User: The target is an SMP domain-containing protein from Malvoideae, possibly just one domain of it.

Target sequence: MSQGQPPKPHMDKYFDPEPITIGEVLETAAVSVGDAPIESSDADAIQAAERRASCGDEGESGGLGDTAQAAASFNATAAQNVHKINISDVLTNAASKLPHDKAVTCEDAEAVKGAELRGRLETVVRPGGVADTMSKAAEVNLQD

Starting binder: SNAAYLTLLFFLLRPAKRVYKAYGGNISKDELRRELRKYAIKYRDYFPYNEEGINRTVEYIFRQ

Predicted starting complex, target first:
């Protein structure tokens, strides 16, 4: 149908078919669960995602994964949630903080899930968190 | 469900960033919310409509 004239530089842009990237997963997790205090399991997942995005390339320290680990360590000693660093504090602009990025694969999702679960006492990941969002992105990227 | 919600969020993020950049950041939260609603309604056959997802995406864009 010829409905929906092309918009000027507005939101009226139609569906973008490009695969979901690891950076986008991290930012989506920030939208989804960003108000939650970051925990060591989240930091482990973020670090794993960063490594997958760089194909194992580890540059200088101070990257996104190191920031997440430092934040989780700080939170482990904080007495009150109001003083804790939230997931969104770490993951805002995550795509621009990755030196490299790529489309999410099932192997990426499995690596990140393994990292997150290692830090949890339960058998399930944080709903809407980094691993959950990686798994969903991999699923979407596989669709025809 | 959670899967449907995450799918919506994946597809809101790109257009939200594009609109915000096109206005040079000169767009209010209410205006961006209205633009995201139009987008979500237009593509509702592909992605479930969810007002909370739209609101969270707007808040995220303005934190950047």
């Amino acid at each position: 149908m010829s409905q929906g004239q092309p918009p000027k530089p507005h939101m009226d842009k139609y569906f973008d078919p490009e695969p979901i990237t690891i950076g986008e997963v991290l930012e989506t997790a920030a939208v989804s669960v960003g108000d939650a205090p970051i925990e060591s399991s989240d930091a482990d997942a973020i670090q794993a995602a960063e490594r997958r995005a760089s194909c194992g390339d580890e540059g200088e320290s101070g990257g996104l994964g190191d920031t997440a680990q430092a934040a989780a360590s700080f939170n482990a000693t904080a007495a009150q949630n109001v003083h804790k660093i939230n997931i969104s504090d770490v993951l805002t602009n995550a795509a621009s903080k990755l030196p490299h990025d790529k489309a999410v694969t099932c192997e990426d999702a499995e690596a990140v899930k393994g990292a997150e679960l290692r830090g949890r006492l339960e058998t399930v990941v944080r709903p809407g968190g980094v691993a959950d969002t990686m798994s969903k992105a991999a699923e979407v990227n596989l669709q025809d | 469900s959670n899967a449907a919600y995450l799918t919506l969020l994946f597809f809101l993020l790109r257009p939200a960033k594009r609109v915000y950049k096109a206005y040079g950041g000169n767009i209010s939260k209410d205006e961006l919310r209205r633009e995201l609603r139009k987008y979500a309604i237009k593509y509702r056959d592909y992605f479930p409509y969810n007002e909370e997802g739209i609101n969270r995406t707007v808040e995220y864009i303005f934190r950047q």

Reply: All structures and binding effects here are computed, and none has been tested by experiment.

User: What does R14L do? In the binder's first helix, R14 forms salt bridges with target D16 and E24 and hydrogen-bonds to the backbone of E18 and P19.

Reply: Predicted binding is greatly reduced, with no reliable bound structure. Leucine offers neither charge nor side-chain hydrogen bonds, which this acidic patch probably needs.

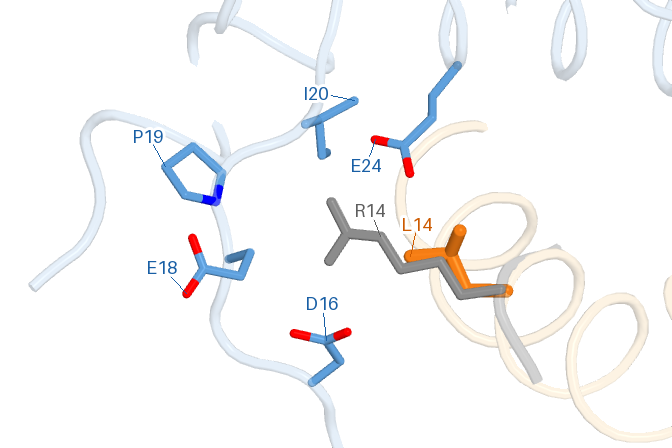
R14L near target D16, E18 and E24, with the old side chain gray, the new one orange and the target blue. Only one of the repeated predictions is pictured each time, with dashes for its possible hydrogen bonds; the discussion ignores those that don't recur across predictions.

User: And L6K+Y39I+Y60V? L6 lies against target G128, D132 and K136, and Y39 against M11 and Y14. Y60 rests around target V31 and hydrogen-bonds to E27 and the N93 backbone.

Reply: This design falls far behind in the prediction, and its placement is uncertain. Valine cannot make tyrosine's side-chain hydrogen bonds, but any of these replacements could be responsible.

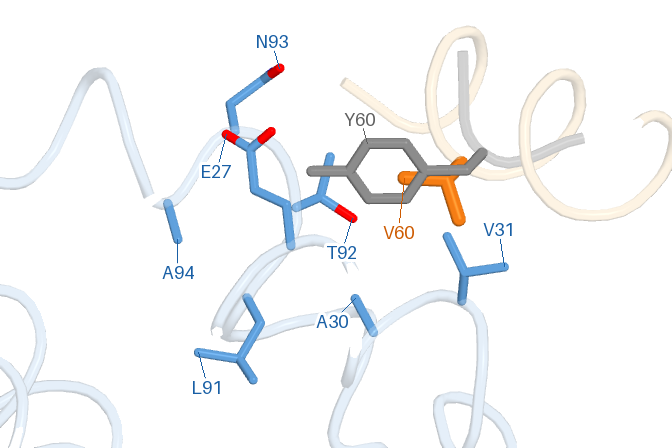
Y60V beside target E27, V31, T92 and N93.

User: The binder's terminal Q64 hydrogen-bonds to target N93. What about Q64R?

Reply: Predicted binding is essentially unchanged. Arginine keeps that bond and also contacts target T92, so either long polar side chain seems to serve. The parent sequence stays, as it does unless a design comes out ahead.

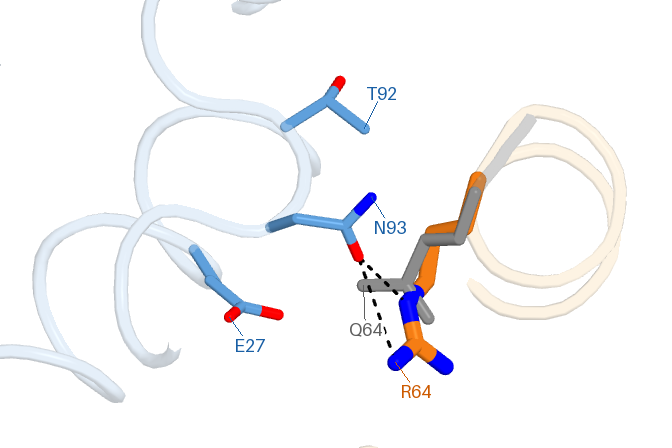
Q64R beside target T92 and N93.

User: Y23, in helix 1, only grazes target P9. How does Y23N fare?

Reply: It comes out level in the prediction. Asparagine makes no lasting contact, suggesting that the ring contributes little.

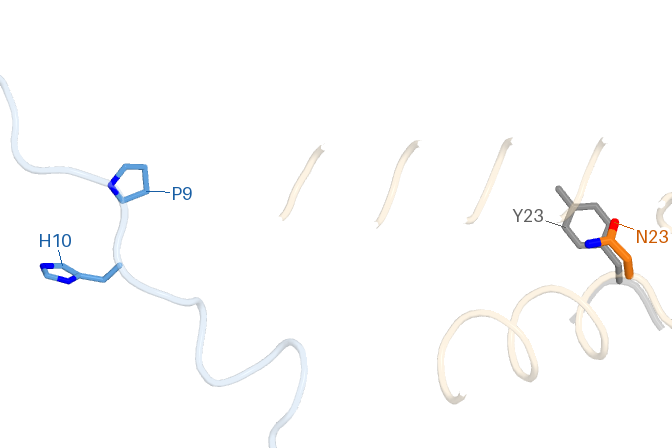
Y23N near target P9 and H10.

User: What about Y23W+R63N+Q64T? Besides the contacts of Y23 and Q64, this involves R63, which brushes target D35, S88 and T92.

Reply: The design is predicted to bind more weakly. W23 and T64 have no steady contact, and N63 just reaches target T92. Losing the bond to N93 may contribute, but that effect is not isolated.

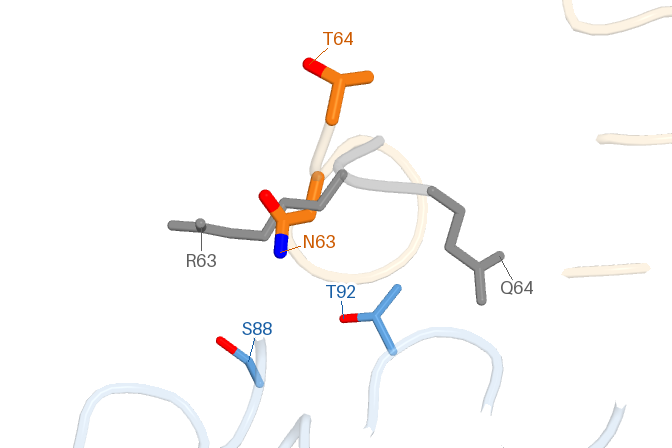
Q64T and R63N near target S88 and T92.

User: And Y23L+K38H+Y39A? Y23 skims target P9, while in helix 2, K38 has no regular partner and Y39 contacts target M11 and Y14.

Reply: Predicted binding stays about the same. L23 meets target P9, A39 retains M11, and H38 stays free. Binder Q64 loses its bond to N93, so both that bond and the Y39 ring look dispensable here, unless gains mask the losses.

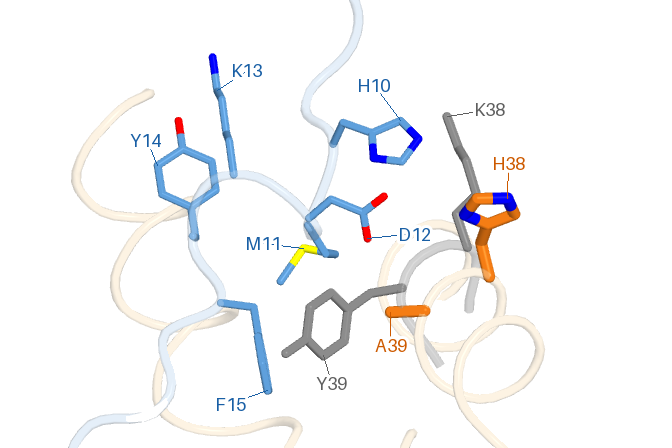
Y39A and K38H near target M11, Y14 and F15.

User: Next is F10R+R14A+F47L. F10 nestles among target I20, V25, T28, T133, K136 and A137, R14 pairs with D16 and E24, and loop residue F47 grazes F15.

Reply: Much weaker binding is predicted, with no dependable pose. Putting charge into a largely nonpolar pocket and removing salt bridges could each be costly.

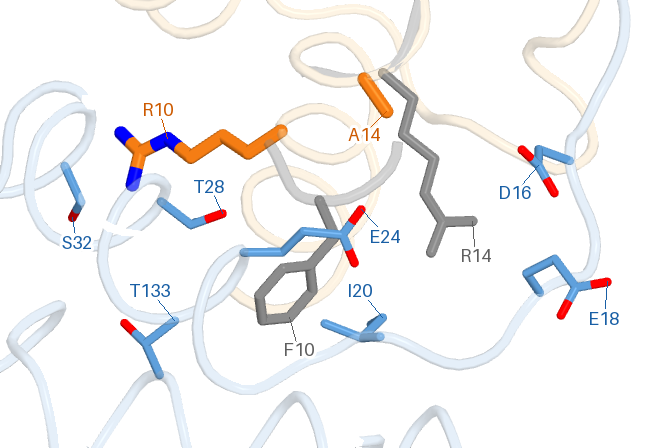
F10R and R14A near target D16, I20, E24 and T28.

User: What about R14Y+Y39L+Y60Q, at the residues contacting target D16 and E24, M11 and Y14, and E27 and V31, respectively?

Reply: It lands far behind in the prediction, without a convincing complex. Tyrosine can hydrogen-bond but lacks arginine's charge, a plausible cause, though the other replacements may contribute.

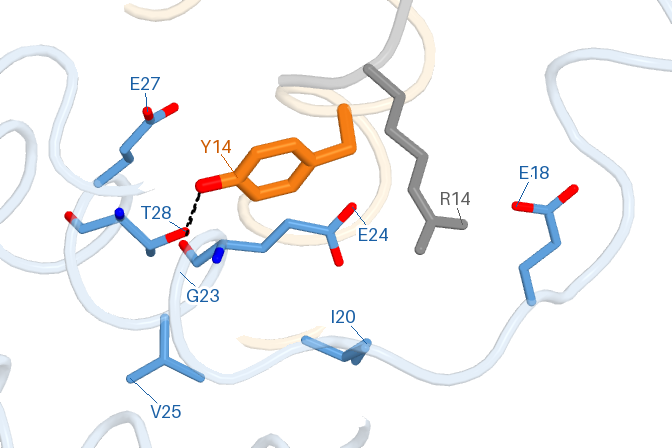
R14Y near target E18, I20 and E24.

User: A16, in helix 1, has no consistent target contact. What happens with A16Q?

Reply: Predicted binding drops sharply. Glutamine makes no steady contact either, while binder Y43 gains target M11 and L6 loses D132. These small changes do not explain the result.

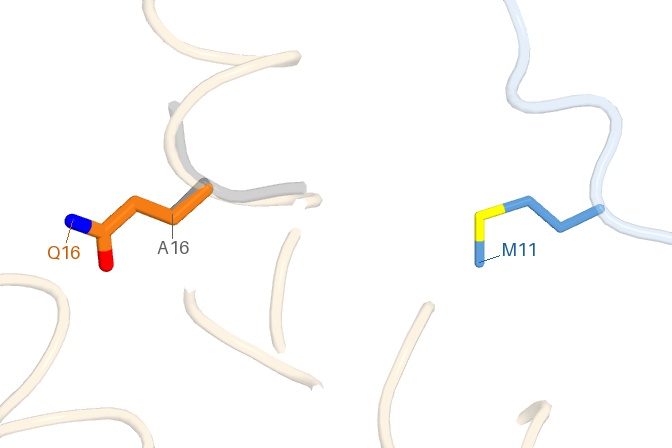
A16Q near target M11.

User: And V19S, where the binder's valine only brushes target M11?

Reply: The prediction shows little difference. Serine loses that contact, which is probably too marginal to matter.

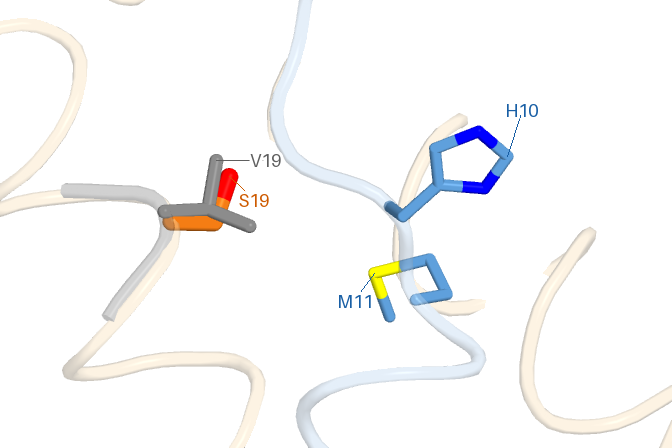
V19S near target H10 and M11.

User: Y43, in helix 2, leans on target F15. How about Y43M?

Reply: Predicted binding holds roughly steady. Methionine has no persistent target contact, so this aromatic pairing appears optional.

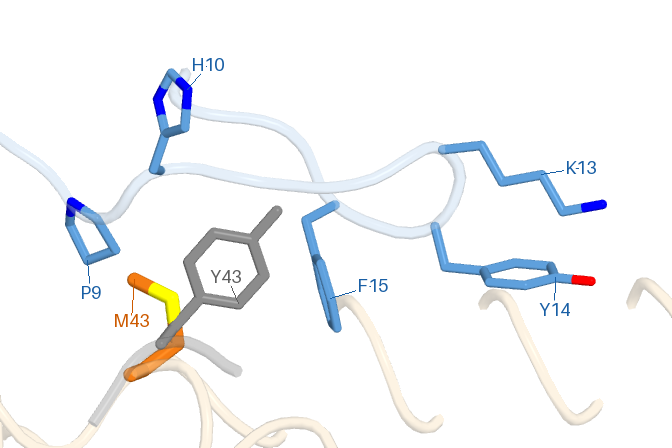
Y43M near target Y14 and F15.

User: What does F10R do alone, in the pocket around target I20, V25 and A137?

Reply: It is predicted to bind far more weakly. The binder shifts, its A3 and L6 lose contacts, and arginine only skims target E18, I20, V140 and N141. The pocket probably cannot accommodate a buried charge.

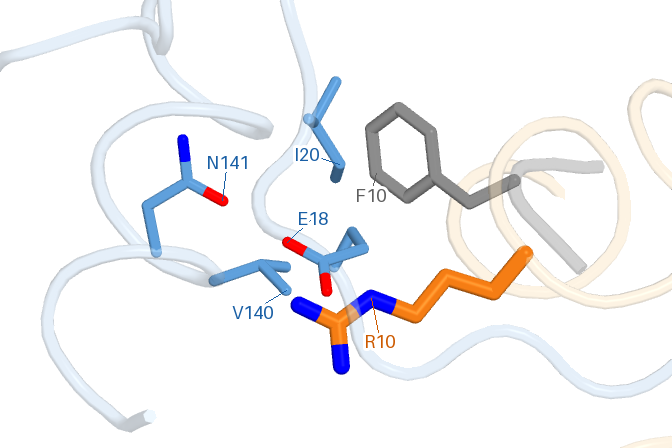
F10R near target E18, I20, V140 and N141.

User: And L9Y+R14V+L36F? L9 sits against target T28, V31 and S32, R14 bridges to D16 and E24, and L36 has no steady partner.

Reply: Predicted binding is severely reduced, and no trustworthy pose emerges. This matches the other designs lacking R14, so the bulkier residues at 9 and 36 cannot be judged separately.

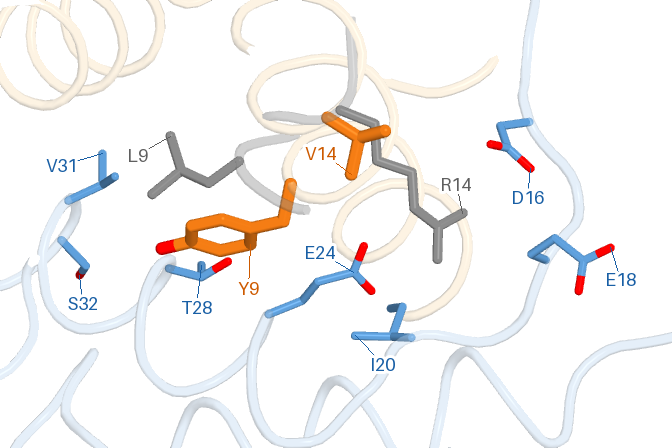
R14V and L9Y near target D16, E24, T28 and V31.

User: What about F10L, at the residue lodged among target I20, V25, T28 and A137?

Reply: This design is predicted to bind more tightly and becomes the parent sequence. Leucine keeps the pocket contacts except V25. Binder L13 gains target E24, while A3 loses K136 and L9 loses T28. A smaller side chain that is still hydrophobic may let the helix settle better.

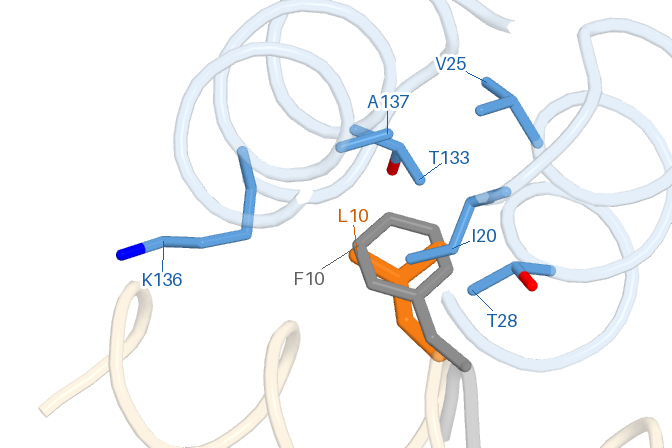
F10L among target I20, V25, T28, T133 and A137.

User: How does F11Y+P15H+F47I fare? In this parent sequence, F11 contacts target F15 and V140, binder P15 has no steady partner, and F47 grazes target F15.

Reply: Predicted binding is improved, making this the new parent sequence. Y11 lies against target F15, D16 and I20, I47 rests on F15, and H15 stays free. Binder L10 regains V25, and L13 trades E24 for V31. Closer packing may help, as may removing proline from helix 1, but the credit cannot be divided.

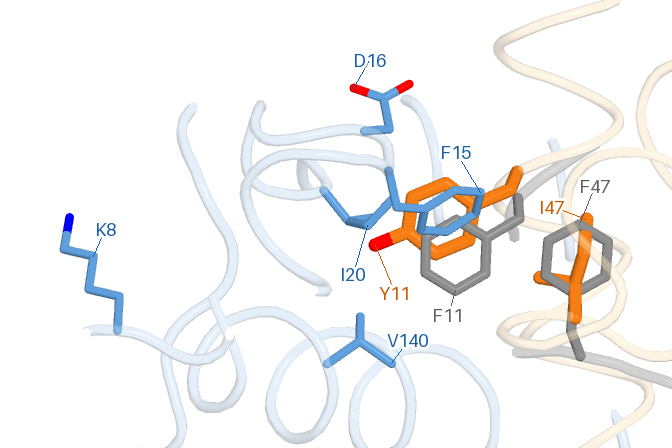
F11Y and F47I near target F15, D16, I20 and V140.

User: R56, in helix 3, contacts target V31, hydrogen-bonds to its backbone and forms a salt bridge with D35. What about R56W?

Reply: It comes out far behind in the prediction. The binder shifts, with tryptophan against target E27 and V31, and helix 1's contacts rearrange. The ring probably cannot make up for arginine's lost polar bonds.

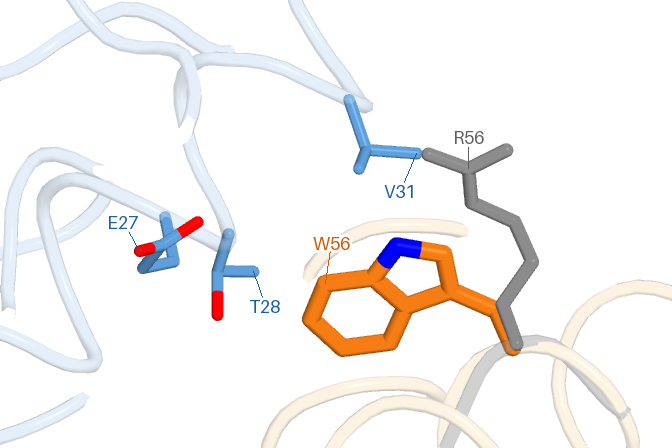
R56W near target E27, T28 and V31.

User: Which design is best overall, and what does this target want?

Reply: The best carries F10L+F11Y+P15H+F47I and is predicted to bind much more tightly than the starting binder.

Final sequence: SNAAYLTLLLYLLRHAKRVYKAYGGNISKDELRRELRKYAIKYRDYIPYNEEGINRTVEYIFRQ

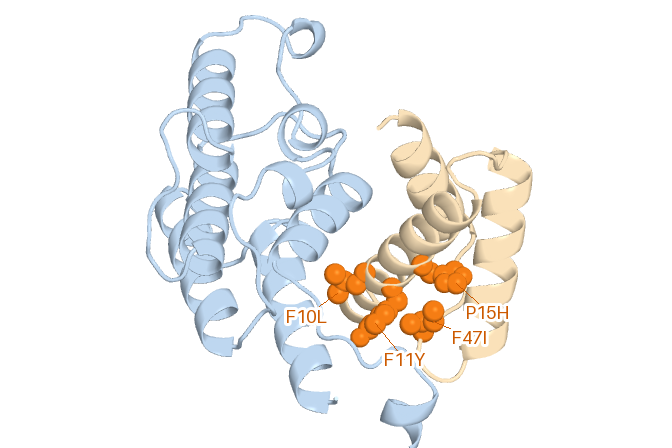
The final complex, with the target pale blue, the binder pale orange and the changed side chains as orange spheres.

The predictions favor a hydrophobic residue at binder position 10, with leucine ahead of phenylalanine, for the pocket around target I20, V25 and A137. They also favor arginine at 14 for target D16 and E24, and at 56 for D35 and the V31 backbone.

In the modelled interface, binder L6, L9 and L13 add packing, K17 and R18 pair with acidic residues, and Y60 lies against target E27 and V31, though none is changed alone. Binder Y11, I47 and H15 are supported only as a set, the first two covering target F15. Binder positions 19, 23 and 43 tolerate the single replacements tried, and 64 accepts glutamine or arginine.

The predictions argue against burying charge at binder position 10, giving up R14 or R56, and putting glutamine at 16, even though that position makes no steady target contact.